An aspartate flanked by isoleucines sits on a strand of the target, a bacterial GIY-YIG nuclease family protein, and places a negative charge in an otherwise hydrophobic stretch. This strand and the helices beside it form the site for a nanobody. Every effect on binding described here, like every structure, is predicted by computation and has not been measured.

Target sequence: MALKSEVILLTHRLKKSENLTKSEQFQTYQLYIKISHDLFLTIGQLGQFCFPAGLYIYTGSAKRSMDKRLTRHLAPNKKLRWHIDYLLNNPCAKIIDIKKYKATECQVNAGTNGRIIVPGFGASDCRAGCGSHLKYCSLQQEC

Starting nanobody: DVQLQASGGGSVQAGGSLRLSCVASQNILRFYIMGWYRQVPGSQRERVALILPQGTDYAGSVEGRFTISRDNAKNSIYLQMNNLKPEDSAVYYCRANGEYDYWGQGTQVTVSS

The predicted pose of the binder on its target:
């Protein structure tokens, strides 16, 4: 893993009051991703898609090692393993905010408004029929 | 425990420049979305500029006038603000967003006509 030397975040069991304890209980995260220009991308085995410019919300989960997961998403130049990697590998796609939740990935995704651009994105293990764990909002509006 | 200390605010005439600084108490800049936000009383904080391993991002209202940068050796980020306008007047906050969400105390910027 290219991030082993950066495990300083793991050893930073930094406690800023009781709020750090709440952070350790989260299982679900959302990446708010700004795409600055229309893109045409191949997303693994799902095929090729046009991504209009705008705000995208990706919902994922990590019950253990949330810090490693988030650090990997923020890292440049990583192997393409997950659907989200194909998107984030493009320099026009930038993570602009991260939010965390105690609810399950499917619960959080179901409550997230937006249009599905890539059916099946991040949803290979989804049993809730979410359709996609990546939701699109226009540049002018948050979902 | 990480602390973010923002500084460099002040008063300036329209058209002027200011440089804000934010120093982190620990070496975290490479693992977080670092950035500047601003707030006027009665409004939500708005994103101004971000710097992250994948590049930079700017709000449309400041693009071309503001430049964010970082110095990992000094655990610091900076915001160079050129051609300031009265609507840029606000309290400016630095943020480190990642596994944890850290905010600085803010520094006031006031731009006079």
């Amino acid at each position: 893993m290219a991030l082993k030397s950066e495990v300083i975040l793991l050893t930073h069991r930094l406690k800023k009051s009781e709020n750090l304890t709440k952070s350790e209980q989260f299982q679900t995260y959302q990446l708010y991703i700004k795409i600055s220009h229309d893109l045409f991308l191949t997303i693994g085995q799902l095929g090729q898609f046009c991504f209009p410019a705008g705000l995208y919300i990706y919902t994922g989960s990590a019950k253990r090692s949330m810090d490693k997961r988030l650090t990997r998403h923020l890292a440049p130049n990583k192997k393409l393993r997950w659907h989200i990697d194909y998107l984030l590998n493009n320099p026009c796609a930038k993570i602009i905010d991260i939010k965390k939740y105690k609810a399950t990935e499917c619960q959080v995704n179901a409550g997230t408004n937006g249009r599905i651009i890539v059916p099946g994105f991040g949803a290979s293990d989804c049993r809730a029929g979410c359709g996609s764990h990546l939701k699109y909002c226009s540049l002018q509006q948050e979902c | 425990d990480v602390q973010l200390q923002a500084s460099g605010g002040g008063s300036v005439q329209a058209g002027g420049s200011l440089r804000l600084s934010c120093v982190a108490s620990q070496n975290i800049l490479r693992f977080y979305i670092m950035g500047w936000y601003r707030q006027v009383p009665g409004s939500q904080r708005e994103r101004v500029a971000l710097i992250l391993p994948q590049g930079t991002d700017y709000a449309g209202s400041v693009e071309g006038r503001f430049t964010i940068s970082r110095d990992n050796a000094k655990n610091s980020i900076y915001l160079q603000m050129n051609n300031l306008k009265p609507e840029d007047s606000a309290v400016y906050y630095c943020r480190a967003n990642g596994e944890y969400d850290y905010w600085g105390q803010g520094t006031q910027v006031t731009v006079s006509s």

Residues are numbered sequentially along each chain, not by an antibody scheme. In the starting model, the binder's Ile33 in CDR1 rests on target Leu74, Ile95, Ile96 and Ile98, while its Arg95 in CDR3 forms a salt bridge with the aspartate, target Asp97. Each candidate is made from the best design so far, called the baseline, and compared with it.

The first candidate mutates asparagine 97 to leucine in CDR3, and predicted affinity decreases sharply. The asparagine makes a hydrogen bond to the backbone of target Ile98. Leucine is similar in size but has no polar group to offer, and the candidate cannot be placed reliably on the target. The bond may therefore help to anchor the loop.

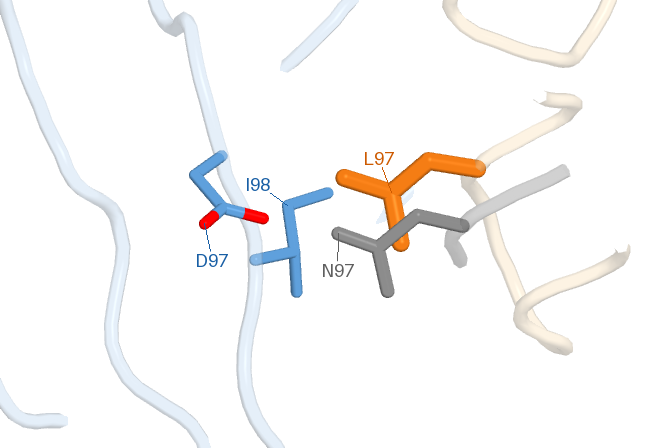
Asparagine 97 to leucine near target Asp97 and Ile98, with the old side chain gray, the new one orange and the target's residues blue. The close-ups each come from a single predicted structure, whose polar contacts are dashed; some don't hold up in repeat predictions, and the text doesn't count them.

Mutating glutamate 99 to tyrosine, also in CDR3, improves predicted binding. The glutamate lies against target Asp67, putting like charges close together. In a shifted pose, the tyrosine packs against target Met66, Asp67, Leu70 and Lys100 and keeps the backbone hydrogen bond to that lysine. Relief of repulsion and broader packing probably both contribute. This candidate becomes the baseline.

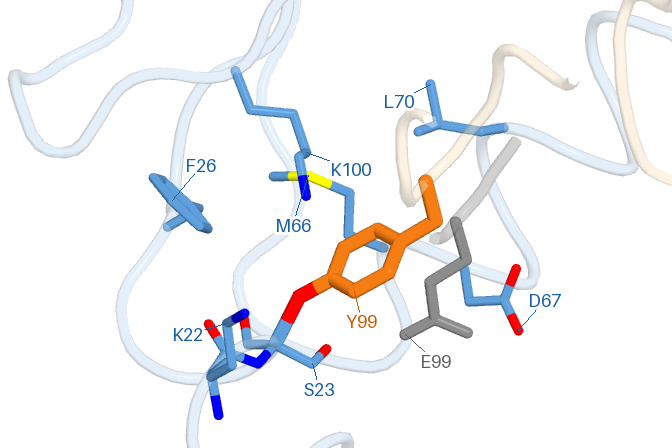
Glutamate 99 to tyrosine, with target Met66, Asp67, Leu70 and Lys100.

In CDR2, glutamine 54 to methionine leaves predicted binding essentially unchanged. The pose moves, but both side chains lean on Pro76 in a target loop, so the more hydrophobic methionine finds no new partner. The glutamine stays.

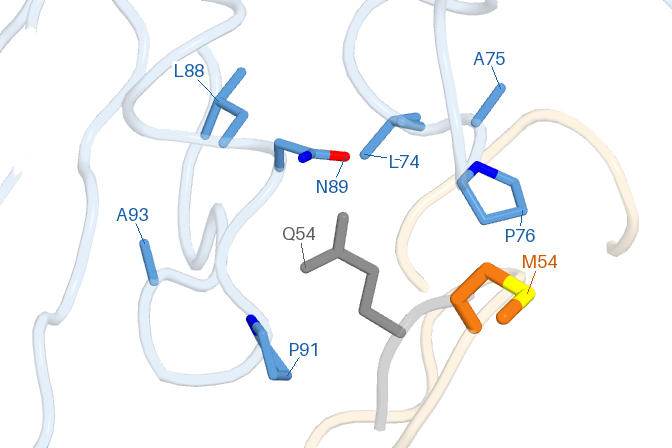
Glutamine 54 to methionine beside target Leu74, Pro76 and Leu88.

Tyrosine 100 to glycine in CDR3 makes little difference to the calculation. In this baseline the tyrosine only grazes target Lys100, and glycine has no lasting contact. The binder's Tyr99 also loses touch with target Leu70. The ring at position 100 seems to contribute little here, and the baseline is retained.

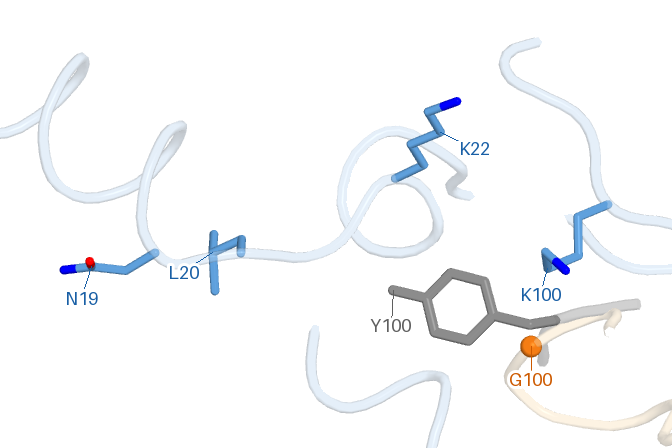
Tyrosine 100 to glycine, with target Asn19, Leu20, Lys22 and Lys100.

With aspartate 57 to leucine in CDR2, predicted affinity decreases. The aspartate lies against target Lys34 and forms a salt bridge with it. Leucine still touches that lysine and also reaches target Lys94, but cannot pair with either charge. The added packing apparently does not repay the lost salt bridge.

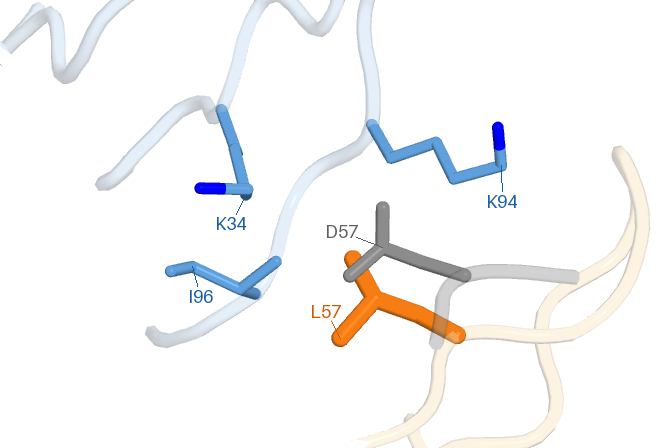
Aspartate 57 to leucine near target Lys34, Lys94 and Ile96.

The next candidate takes tyrosine 100 to leucine, and predicted binding is about the same. Leucine exchanges the glancing contact with target Lys100 for packing against target Leu14 and Glu18. The binder's Ile28 reaches target Leu10, and its Asp1 gains a backbone hydrogen bond to target Ser17. However, Asp1 also approaches the like charge of target Glu18, and binder Phe31 leaves target Thr71. These gains and losses may cancel, and the mutation is not kept.

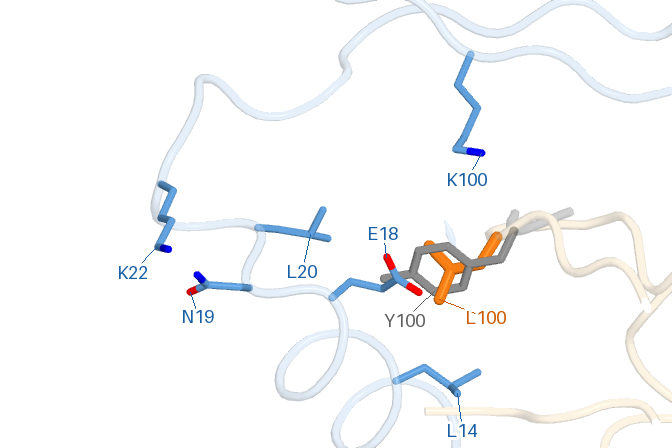
Tyrosine 100 to leucine, with target Leu14, Glu18 and Lys100.

Tyrosine 100 to phenylalanine is favored by the calculation. Without its hydroxyl, the ring settles against target Leu14, Lys15 and Leu20. Binder Asp1, Val2 and Ile28 gain contacts with target Ser17, Leu14 and Leu10, respectively, while some packing on target Leu70, Thr71 and Ile96 is lost.

The interface thus leans toward the target's N-terminal segment. A nonpolar ring plausibly suits the leucines there better than tyrosine does, and covers them more fully than a leucine side chain can. The baseline now carries Tyr99 and Phe100.

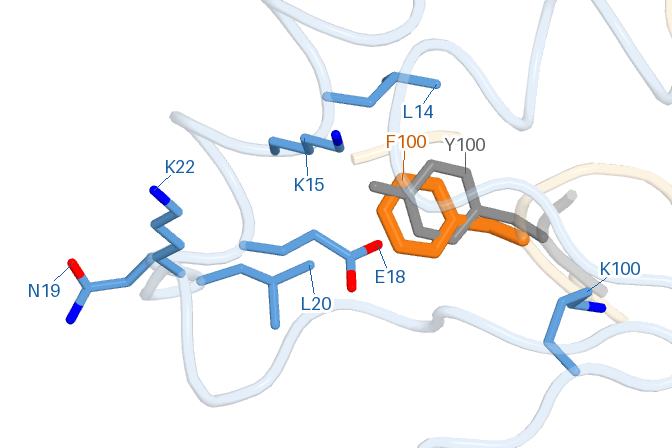
Tyrosine 100 to phenylalanine among target Leu14, Lys15, Leu20 and Lys100.

Predicted binding is reduced when CDR2 takes the mutation proline 53 to phenylalanine. Proline rests on target Leu74, whereas phenylalanine meets target Pro76. The binder's Gln54 gains contacts with target Lys94 and Ile95, but its Arg47 leaves target Ile96 and its Tyr99 loses a hydrogen bond to target Lys15. Proline also restricts the backbone, so the cost could lie in loop shape as well as in lost contacts.

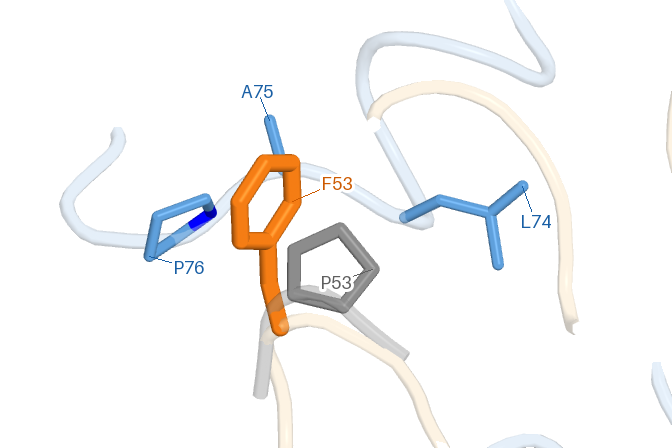
Proline 53 to phenylalanine beside target Leu74, Ala75 and Pro76.

Combining tyrosine 32 to aspartate in CDR1 with phenylalanine 100 to tyrosine in CDR3 greatly decreases predicted affinity. Binder Tyr32 only brushes target Leu14, while the aspartate forms a salt bridge with target Arg13 and touches target Leu74. The ring at position 100 leaves its leucine patch for target Phe26. The pose shifts, and binder Asp1, Val2 and Ile28 lose their hold on the target's N-terminal segment. Undoing the earlier gain at position 100 probably explains part of the loss, but the aspartate's share is unknown.

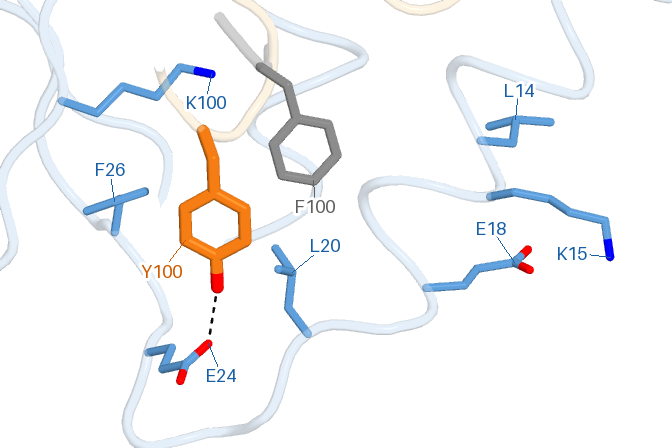
Phenylalanine 100 to tyrosine, with target Leu14, Lys15, Leu20 and Phe26.

Another pair, arginine 30 to lysine in CDR1 and glutamine 54 to leucine in CDR2, is strongly disfavored by the calculation. The arginine touches target Leu3 and pairs with target Glu6, while the lysine has no stable partner. In this baseline the glutamine lies on target Leu74 and hydrogen bonds to the backbone of target His73; leucine merely touches target Pro76. The pose changes, and the contacts with target Leu10, Leu14 and Ser17 are lost again. This candidate alone cannot tell us which mutation is responsible.

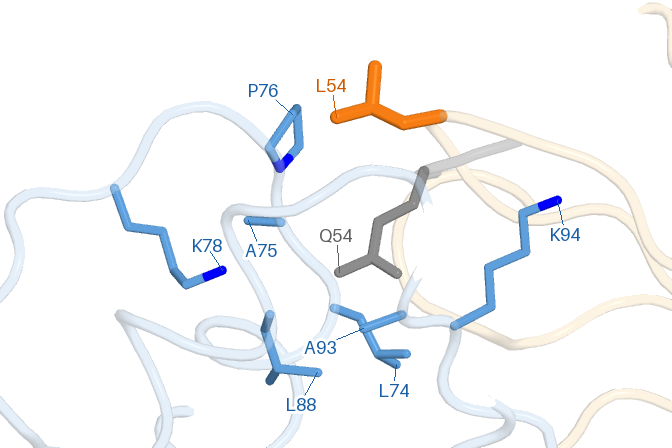
Glutamine 54 to leucine near target Leu74, Pro76, Ala93 and Lys94.

Tyrosine 99 to aspartate reduces predicted binding. Here the tyrosine spans target Thr11, Lys15, Met66 and Asp67, with a hydrogen bond to Lys15. Aspartate keeps only Asp67 from that set, though it makes a salt bridge and a backbone hydrogen bond with target Lys100. The binder also trades contacts on the target's N-terminal segment for others on Thr71, Ile96 and Asp97. A charge pair seems a poor substitute for the ring's broad surface.

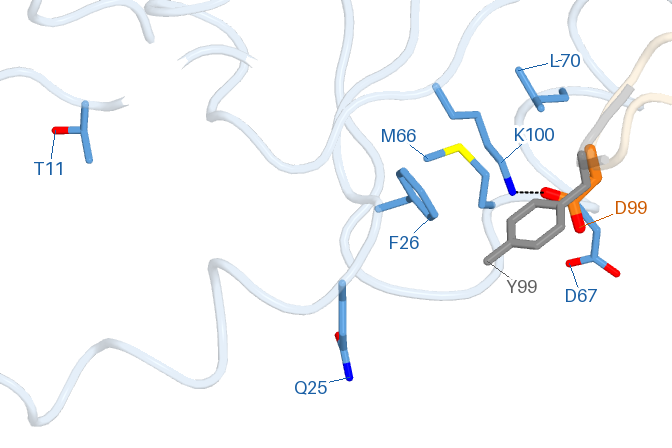
Tyrosine 99 to aspartate, with target Thr11, Met66, Asp67 and Lys100.

For glycine 98 to tyrosine in CDR3, the decrease in predicted affinity is large. Glycine makes a backbone hydrogen bond to target Lys100. Tyrosine keeps it, adds packing against target Thr11 and Asp67, and hydrogen bonds to that aspartate. Yet the pose shifts, and binder Asp1, Val2 and Ile28 lose contacts as Arg30 and Tyr32 gain others. The local contacts do not explain the result; the loop may need glycine's small size or flexibility.

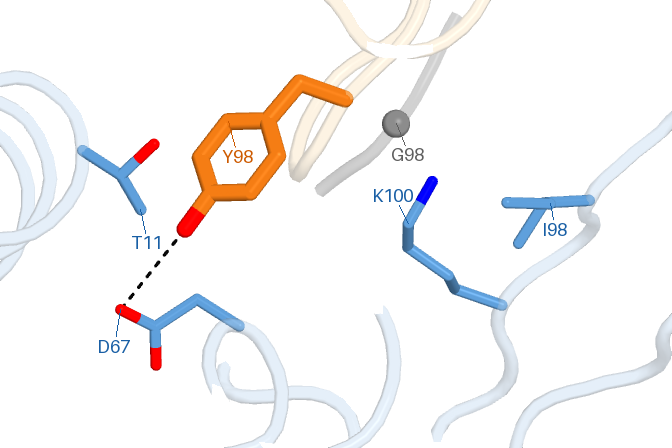
Glycine 98 to tyrosine beside target Thr11, Asp67, Ile98 and Lys100.

Phenylalanine 31 to tryptophan in CDR1, together with asparagine 97 to aspartate in CDR3, severely reduces predicted binding. In the baseline, the phenylalanine lies against target Leu3, Glu6, Val7 and Leu10, and the asparagine bonds to the backbone of target Ile98. No dependable pose emerges for the candidate. Tryptophan may be too bulky, and aspartate both lacks the amide's hydrogen bond donor and brings a negative charge near target Asp97. The effects cannot be separated, although the earlier leucine result also points to a sensitive position 97.

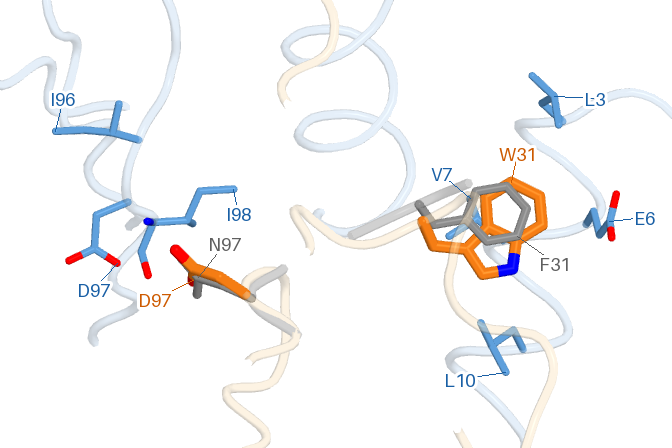
Phenylalanine 31 to tryptophan and asparagine 97 to aspartate, laid onto the baseline's pose, with target Leu3, Glu6, Val7, Leu10, Asp97 and Ile98.

The calculation shows no clear preference on mutating tyrosine 99 to phenylalanine. The ring still covers target Thr11, Lys15, Met66 and Asp67. The hydrogen bond to Lys15 disappears, and a backbone bond to target Lys100 appears. This suggests that the ring matters more than the hydroxyl. The baseline keeps its tyrosine.

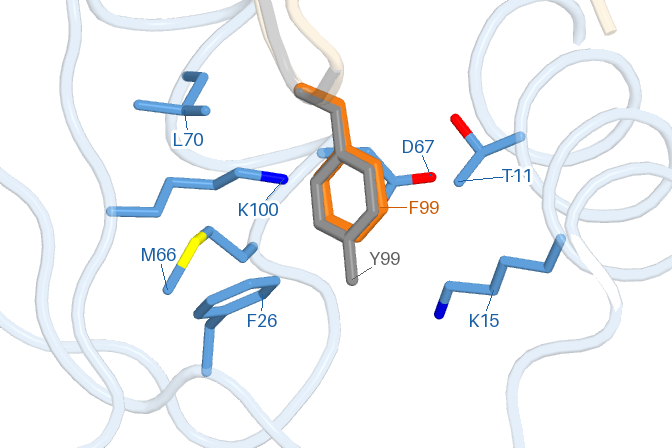
Tyrosine 99 to phenylalanine, with target Thr11, Lys15, Met66 and Asp67.

On its own, arginine 30 to lysine leaves predicted affinity about where it is, and it is not carried forward. Lysine gives up the contact with target Leu3 but preserves the salt bridge to target Glu6. We can now infer that the large loss in the earlier pair comes from leucine at position 54, or from the combination. Methionine is tolerated at 54 in an earlier baseline, but there the glutamine has no hydrogen bond to lose.

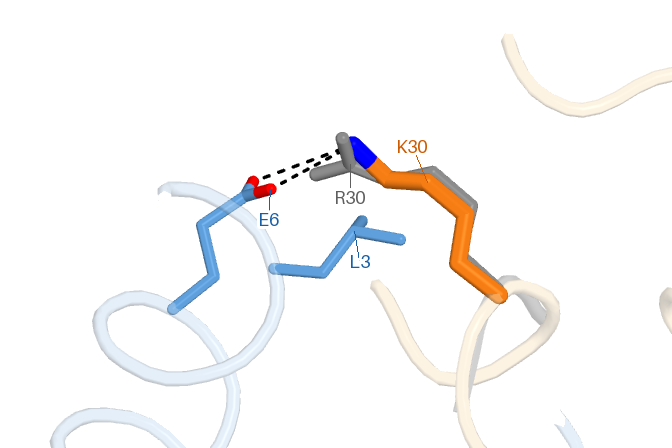
Arginine 30 to lysine near target Leu3 and Glu6.

Returning tyrosine 99 to glutamate is heavily disfavored by the calculation. Glutamate makes a backbone hydrogen bond to target Lys100, but gives up the ring's broad packing and again crowds the negative charge of target Asp67. Binder Asp1, Val2 and Ile28 lose their contacts too. Unlike aspartate at this position, it forms no salt bridge with target Lys100, which may explain its larger penalty.

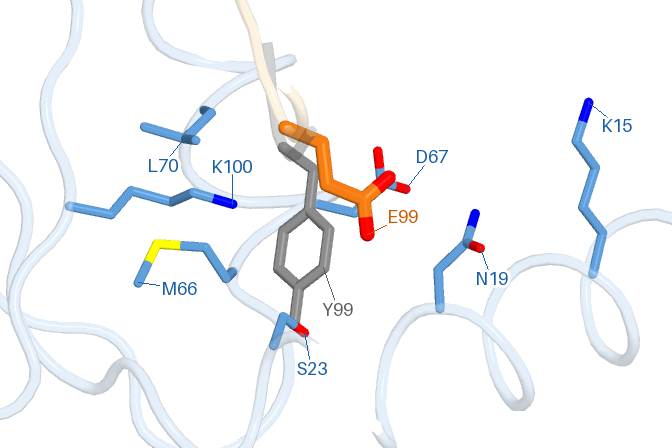
Tyrosine 99 to glutamate, with target Lys15, Met66, Asp67 and Lys100.

When leucine 52 to serine in CDR2 accompanies phenylalanine 100 to glutamate in CDR3, predicted affinity increases. Position 52 stays peripheral, with leucine skimming target Ile95 and serine skimming target Leu74. The glutamate leaves the phenylalanine's patch and forms a salt bridge with target Lys100. As the pose shifts, binder Phe31 and Ile33 regain target Thr71 and Ile96, and binder Gln54 bonds to the backbone of target Ala93.

The contacts of binder Asp1, Val2 and Ile28 are lost here as well, so they appear dispensable when the main site is well engaged. The salt bridge is a plausible source of the gain, but neither mutation is tested alone. Both enter the baseline.

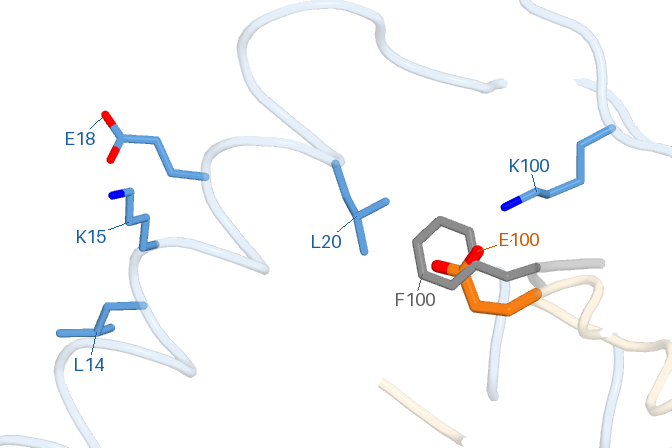
Phenylalanine 100 to glutamate among target Leu14, Lys15, Leu20 and Lys100.

Repeating tyrosine 99 to phenylalanine on this baseline leaves predicted binding effectively unchanged. Either residue packs against target Met66, Asp67, Leu70 and Lys100 and makes the backbone hydrogen bond to that lysine. The hydroxyl again seems optional, and the tyrosine remains.

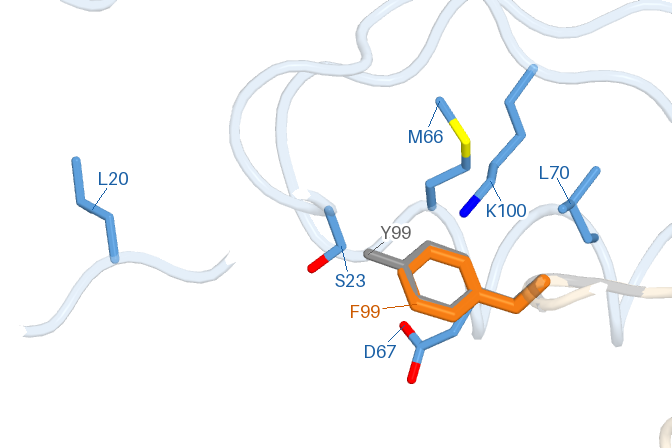
Tyrosine 99 to phenylalanine beside target Met66, Asp67, Leu70 and Lys100.

The best design overall differs from the start by leucine 52 to serine, glutamate 99 to tyrosine and tyrosine 100 to glutamate. Its predicted binding is far better than that of the starting nanobody, and its interface is modelled with confidence.

Final sequence: DVQLQASGGGSVQAGGSLRLSCVASQNILRFYIMGWYRQVPGSQRERVALISPQGTDYAGSVEGRFTISRDNAKNSIYLQMNNLKPEDSAVYYCRANGYEDYWGQGTQVTVSS

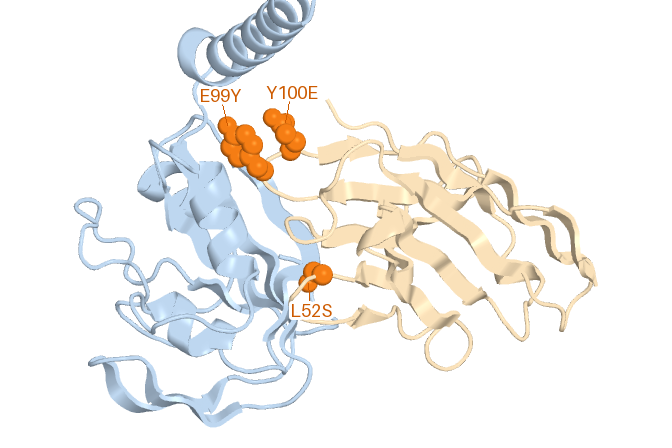
The whole final complex, with the target pale blue, the binder pale orange and the side chains that differ from the start as orange spheres.

The predictions favor a binder that combines hydrophobic packing with well-placed polar partners. In the final model, binder Ile33 and Leu50 cover the target's strand isoleucines and binder Arg95 pairs with target Asp97, although no candidate tests these positions. Binder Phe31 and Pro53 rest on target Thr71 and Leu74. Amide side chains at binder positions 54 and 97 bond to the target's backbone, and acidic ones at 57 and 100 meet target Lys34 and Lys100, with the glutamate at 100 supported only alongside Ser52. At binder position 99, the calculation prefers an aromatic ring, either tyrosine or phenylalanine, over target Met66, Asp67 and Leu70.

The same predictions argue against a negative charge at binder position 99, bulky rings in place of Gly98 or Pro53, and leucine in place of Asp57, Asn97 or probably Gln54. Extra contact with this target tends not to improve predicted binding when it costs one of these polar anchors.